The target is a Halobacterial output domain-containing protein from Natrialbaceae, possibly a single domain of it.

Target sequence: MKSQTMRRECEQLSFRVIEAIADTMETDVIDLQPPLYSVIDPTALDLLFSGSGPIRVEFGYEGHTILVDADRTIAVDGTVYD

Starting nanobody, numbered sequentially along the chain: QVQLQESGGGLVQPGGSLRLSCAASGSLSSDAILGWYRQPPGKQREWVATIDNKDKTNYADSVKGRFAISRDNAKNTVYLQMNDLKPEDTAVYYCNAFDSGGLSWGQGTQVTVSS

Every structure and every effect on binding described here comes from computation rather than measurement.

The first candidate carries D31S in CDR1, where the binder's Asp31 rests against target Phe15 and lies near the like charges of Glu11 and Glu19. It ranks far worse than the starting design, which remains the incumbent. No reliable binding mode emerges. Removing an acid from acidic surroundings might seem helpful, and the contacts do not explain why it costs so much.

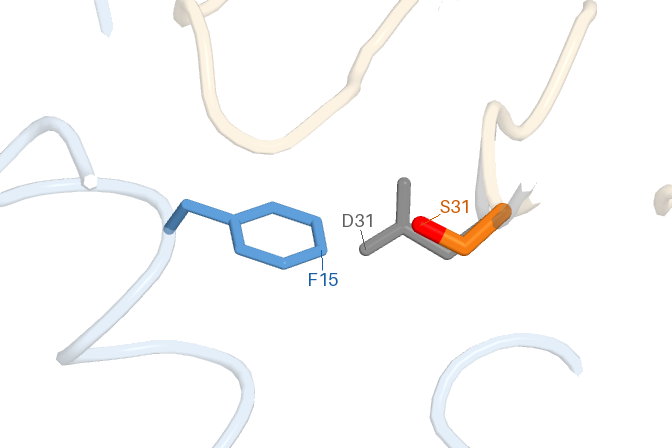
D31S beside target Phe15, with the old side chain in gray, the new one in orange and target residues in blue. These views use one predicted model apiece and draw its polar contacts as dashes; the discussion ignores those that don't recur across predictions.

D99Q/S100G alters CDR3. Asp99 only grazes target Phe15, while Ser100 lies against Glu11 and Phe15 and forms a main-chain hydrogen bond with Gln12. The predicted effect is strongly negative, and the complex cannot be modelled with confidence. Glycine may loosen the stretch of backbone that pairs with Gln12, although neither mutation is tested alone.

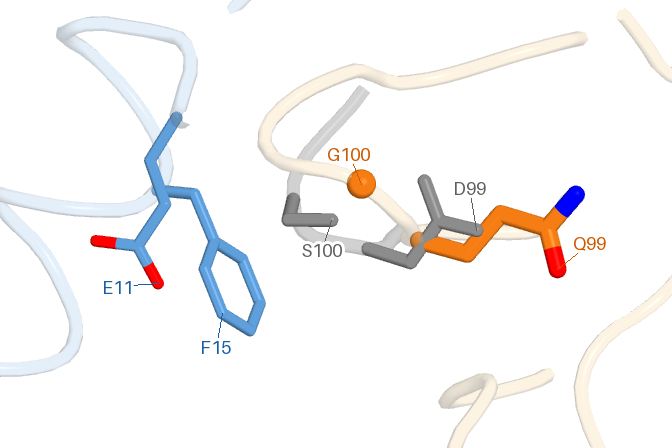
D99Q/S100G superposed on the incumbent's pose, with target Glu11 and Phe15.

Y59H/D99S changes two peripheral residues: Tyr59 in CDR2, which brushes target Gln33, and the lightly engaged Asp99. This candidate ranks better and becomes the incumbent. His59 and Ser99 make the same faint contacts as their predecessors. Shedding a negative charge near an acidic target could help, but the gain cannot be assigned to either mutation.

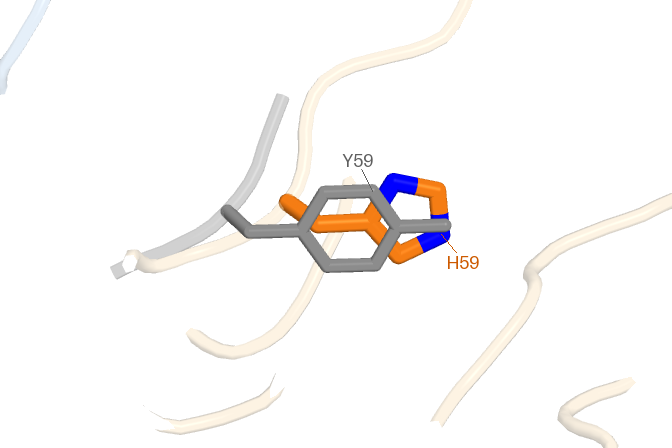
Y59H, with no target residue close enough to be drawn.

S99G removes the small side chain that now skims target Phe15. The candidate ranks lower, so Ser99 stays. Gly99 is still in slight contact with Phe15, but the binder's Asn58 loses a hydrogen bond to target Gln33, and its Asp31 comes close to the like charge of Glu19. A more flexible CDR3 may let the binder settle slightly differently.

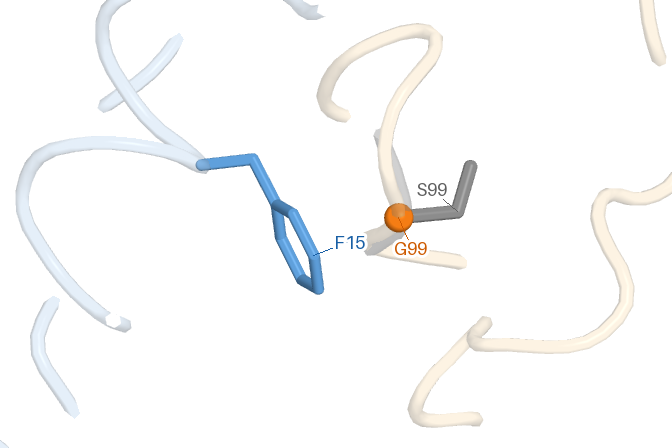
S99G next to target Phe15.

In D52F/S99F/G102Y, three aromatic residues arrive together. Asp52 in CDR2 packs against target Ile30, whereas Ser99 has only marginal contact with Phe15, and Gly102 in CDR3 with Gln12 and Asp46. The result ranks far below the incumbent, with no dependable pose. The rings may need more room than these sites offer, though any one of them could be responsible.

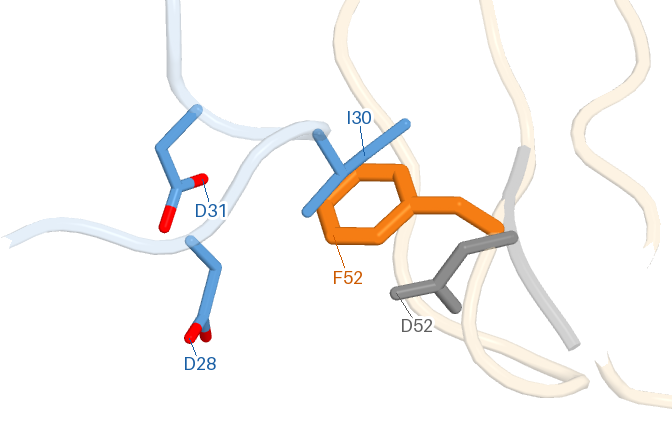
D52F overlaid on the incumbent's pose, with target Asp28, Ile30 and Asp31.

S100I/G102R/L103I reworks CDR3, where Ser100 meets target Glu11 and pairs with the Gln12 backbone, Gly102 grazes Gln12 and Asp46, and Leu103 sits on Pro42. The predicted effect is large and negative, and the binder finds no convincing placement. Two β-branched side chains and the loss of a glycine plausibly restrict the shapes the loop can adopt.

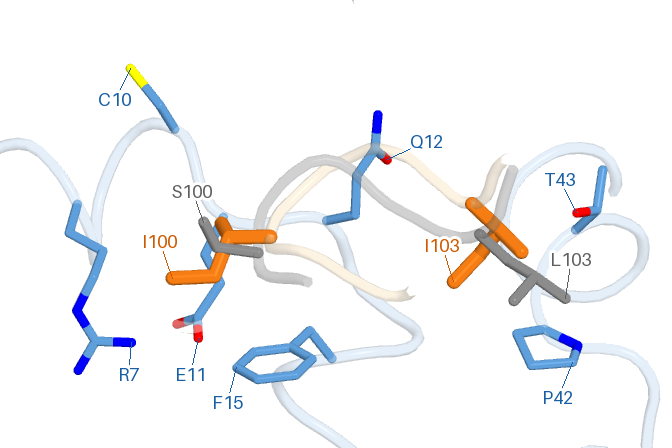
S100I and L103I superposed on the incumbent's pose, with target residues including Glu11, Gln12, Phe15 and Pro42.

D31N swaps the binder's Asp31, which leans on target Phe15, for a neutral residue of similar shape. It ranks worse and is not kept. Asn31 preserves the Phe15 contact, but the hydrogen bond from the binder's Asn58 to target Gln33 disappears. Since asparagine costs less than serine did, both shape and charge may matter here, perhaps for the conformation of CDR1.

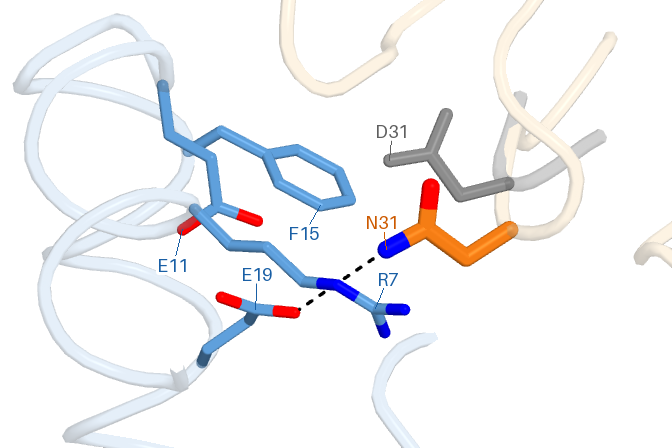
D31N among target Arg7, Glu11, Phe15 and Glu19.

D31N/F98R/S100G combines that mutation with two in CDR3. Phe98 nestles among target Ser14, Phe15, Ile18, Leu36 and Pro42, and Ser100 contacts Glu11 and the Gln12 backbone. The candidate ranks much lower. It docks in a different pose, in which Arg98 forms salt bridges with target Asp23 and Glu26 and hydrogen bonds with Tyr81 and the Asp23 backbone. Gly100 bonds through its backbone to Glu26, and Asn31 has no stable partner. Arginine is probably ill suited to the original hydrophobic patch, and the new polar contacts do not appear to compensate.

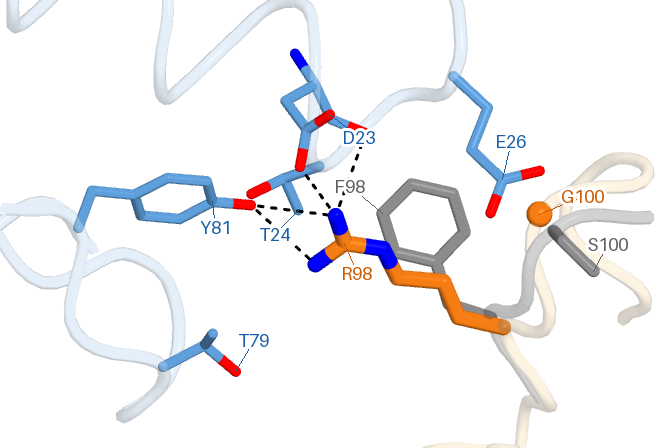
F98R/S100G with the incumbent laid onto the candidate's pose, showing target Asp23, Thr24, Glu26, Thr79 and Tyr81.

T50S takes a methyl group from Thr50, a CDR2 residue at the edge of target Ile30. The predicted effect is positive, and this candidate takes over as incumbent. Ser50 touches Ile30 just as lightly, so no new contact accounts for the gain. The smaller side chain may let neighboring residues fit more easily.

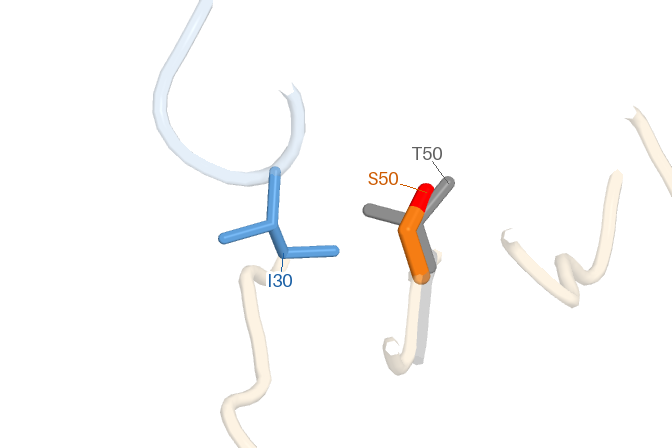
T50S beside target Ile30.

D31E/S50P/L103F affects all three CDRs. The binder's Asp31 contacts target Phe15 near the like charge of Glu11, Ser50 brushes Ile30, and Leu103 packs against Pro42. This combination ranks far worse and yields no trustworthy complex. Proline could disrupt the strand leading into CDR2, but the longer acid and the bulkier ring may also contribute.

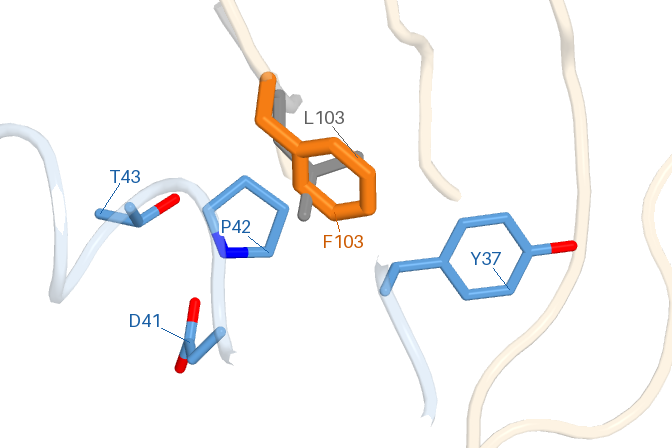
L103F near target Tyr37, Asp41, Pro42 and Thr43.

F98L substitutes an aliphatic side chain for the ring that spans target Ser14, Phe15, Ile18, Leu36 and Pro42. The candidate falls far down the ranking, and its pose is uncertain. Hydrophobicity alone therefore seems insufficient: the patch probably needs the broad, flat surface of phenylalanine.

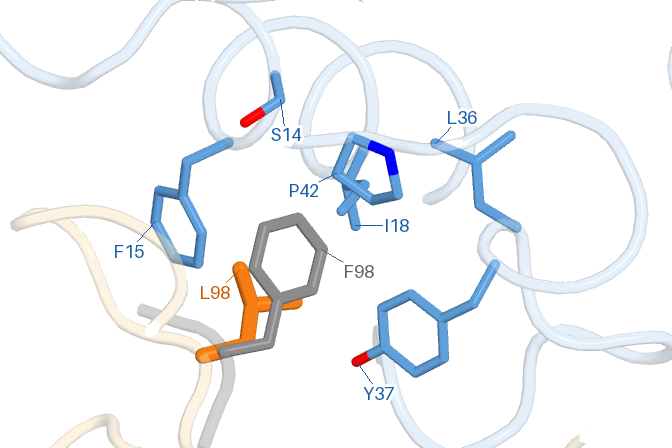
F98L among target Ser14, Phe15, Ile18, Leu36, Tyr37 and Pro42.

S99G/S100Q/L103M returns to CDR3, where Ser99 skims target Phe15, Ser100 contacts Glu11, Phe15 and the Gln12 backbone, and Leu103 rests on Pro42. It ranks higher, and all three mutations pass into the new incumbent. Gln100 keeps the contacts of serine, Met103 reaches target Tyr37 as well as Pro42, and Ser50 now packs against Ile30. The longer, flexible side chains may fill the interface better. Gly99, unfavorable by itself earlier, is either outweighed or better accommodated in this setting.

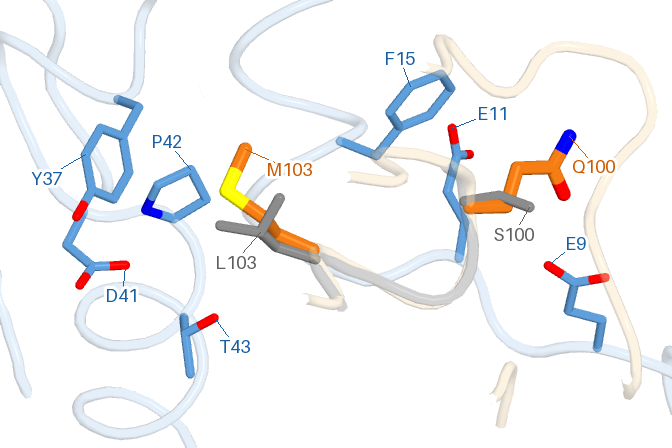
S100Q and L103M with target residues including Glu11, Phe15, Tyr37 and Pro42.

In S29D/D31G/N58G, the binder's Ser29 has no lasting target contact, its Asp31 lies on Phe15 near Glu19, and its Asn58 hydrogen bonds to the Ile30 backbone. The predicted effect is negative, and the incumbent stands. Asp29 also makes no stable contact, while Gly31 and Gly58 merely graze Phe15 and Ile30, respectively. The lost packing and hydrogen bond are likely causes, though their shares are unknown.

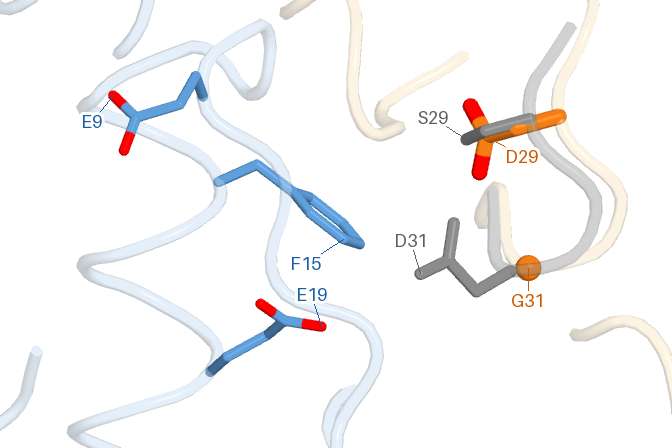
D31G and S29D with target Glu9, Phe15 and Glu19.

Q100R/M103L replaces Gln100, which meets target Glu11, Phe15 and the Gln12 backbone, and Met103, which covers Tyr37 and Pro42. The pair ranks worse and is set aside. Both new residues retain those contacts, and Arg100 adds salt bridges with target Glu11 and Glu19 while approaching the positive charge of Arg7. Repulsion and the cost of desolvating arginine may cancel the benefit of the salt bridges, or leucine may fit less well than methionine.

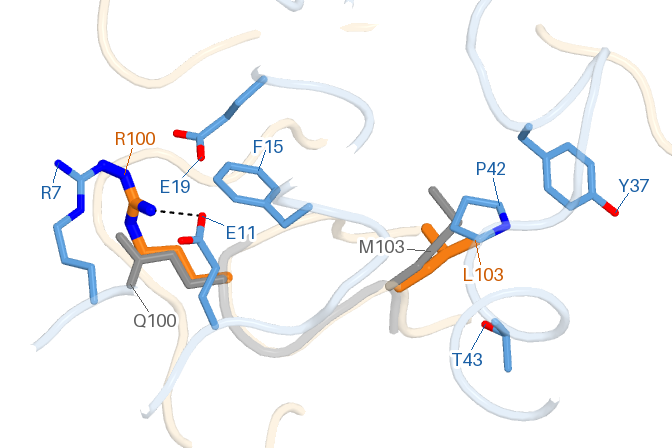
Q100R/M103L with target residues including Arg7, Glu11, Glu19, Tyr37 and Pro42.

G102A adds a methyl group where Gly102 lightly contacts target Gln12, Ser14 and Asp46. Its predicted effect is strongly negative. Ala102 presses against Gln12 and the interface shifts: the binder's Ile33 gains contact with Ile30, and Phe98 with Glu19 and Val29. Meanwhile, the binder's Asp31 moves away from Phe15 and Glu19, and Lys56 loses its salt bridge to target Asp28. Position 102 may lack room for a side chain, or may need backbone angles that favor glycine.

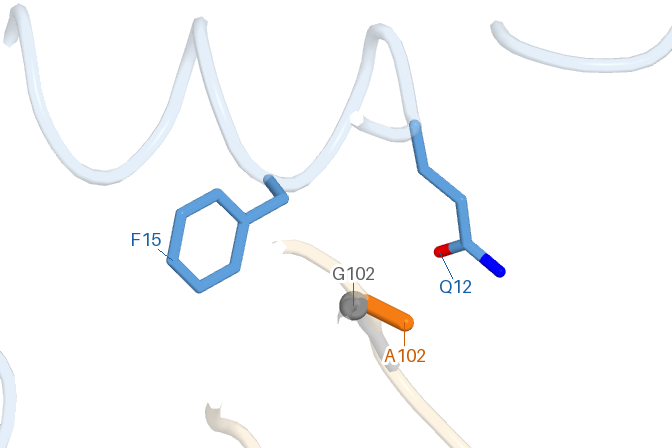
G102A with the incumbent laid onto the candidate's pose, showing target Gln12 and Phe15.

G102L puts a larger hydrophobic residue at the same site beside target Gln12, Ser14 and Asp46. It ranks far lower than the incumbent, and no well-defined complex is predicted. This agrees with a need for glycine, and the polar surroundings offer leucine little in return.

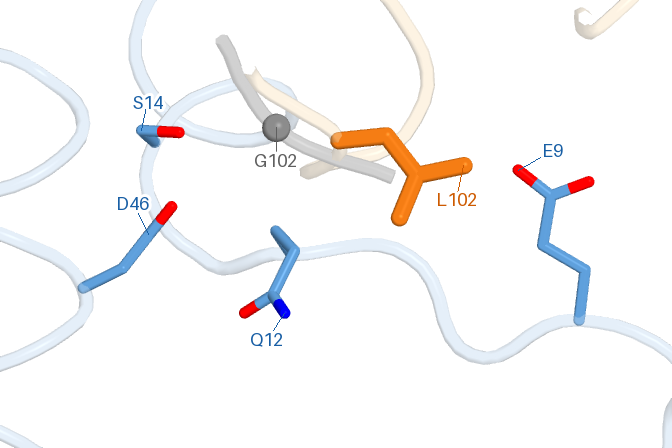
G102L overlaid on the incumbent's pose, with target Glu9, Gln12, Ser14 and Asp46.

I51F enlarges a CDR2 residue that has only fleeting contact with target Ile30. The candidate ranks much worse and cannot be placed reliably. So faint a contact does not explain the loss. This position usually faces the nanobody core, where a ring might distort the support for CDR2.

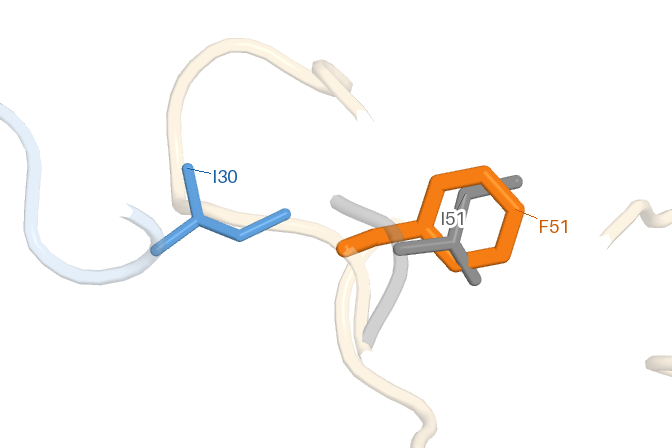
I51F superposed on the incumbent's pose, with target Ile30.

N58Y/M103I changes Asn58, which bonds to the backbone of target Ile30, and Met103, which lies across Tyr37 and Pro42. The predicted effect is heavily negative, leaving the binding mode unresolved. Tyrosine is unlikely to reproduce the short hydrogen bond of asparagine, and β-branched isoleucine may sit poorly at 103, but the two effects cannot be separated.

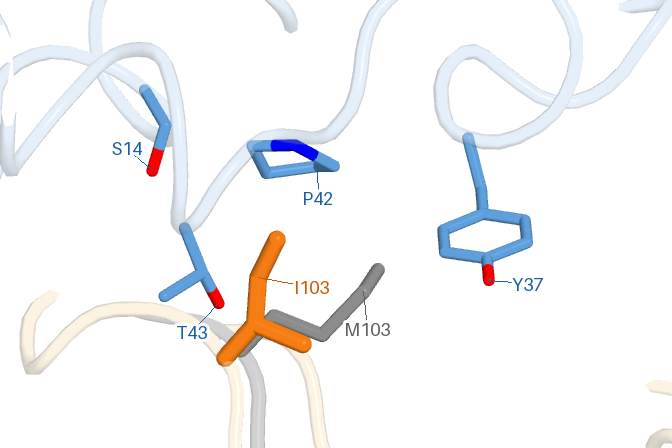
M103I overlaid on the incumbent's pose, with target Ser14, Tyr37, Pro42 and Thr43.

The best design overall is the incumbent established by S99G/S100Q/L103M. It differs from the start by T50S/Y59H/D99G/S100Q/L103M, ranks far better, and has a confidently predicted interface.

Final sequence: QVQLQESGGGLVQPGGSLRLSCAASGSLSSDAILGWYRQPPGKQREWVASIDNKDKTNHADSVKGRFAISRDNAKNTVYLQMNDLKPEDTAVYYCNAFGQGGMSWGQGTQVTVSS

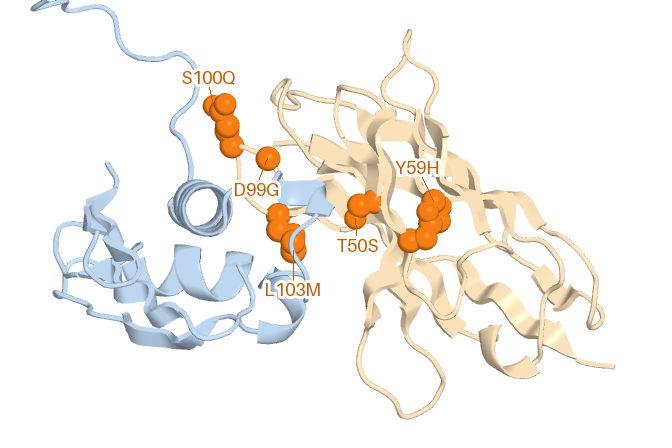
The final complex, with the target in pale blue, the binder in pale orange and side chains that differ from the start as orange spheres.

Against this target, the predictions favor a CDR3 that holds an aromatic ring, Phe98, on the patch formed by Ser14, Phe15, Ile18, Leu36 and Pro42. They favor glycine at binder position 102 and a residue at 100 that pairs with the Gln12 backbone while covering Glu11 and Phe15. Neutral Gln100 and flexible, hydrophobic Met103 belong to the best-ranked combination, although neither is assessed alone. Met103 joins the binder's framework residues Tyr37, Arg45 and Trp105 around target Tyr37, while Trp47 covers target Gln33 and Pro35.

Around target Ile30, the preferred arrangement has a small Ser50, packing from Asp52, and a hydrogen bond from Asn58 to the target backbone. Lys56 supplies the positive charge for target Asp28 and Asp31, and Ile33 rests on target Val29; like the framework contacts, these two are never varied. The binder's own Asp31 is best left on Phe15, despite the acids nearby.

The predictions argue against any side chain at 102, a smaller residue in place of Phe98, and added bulk at 51. They also give no support to introducing arginine simply because the target is acidic: the candidates that gain salt bridges this way both rank lower.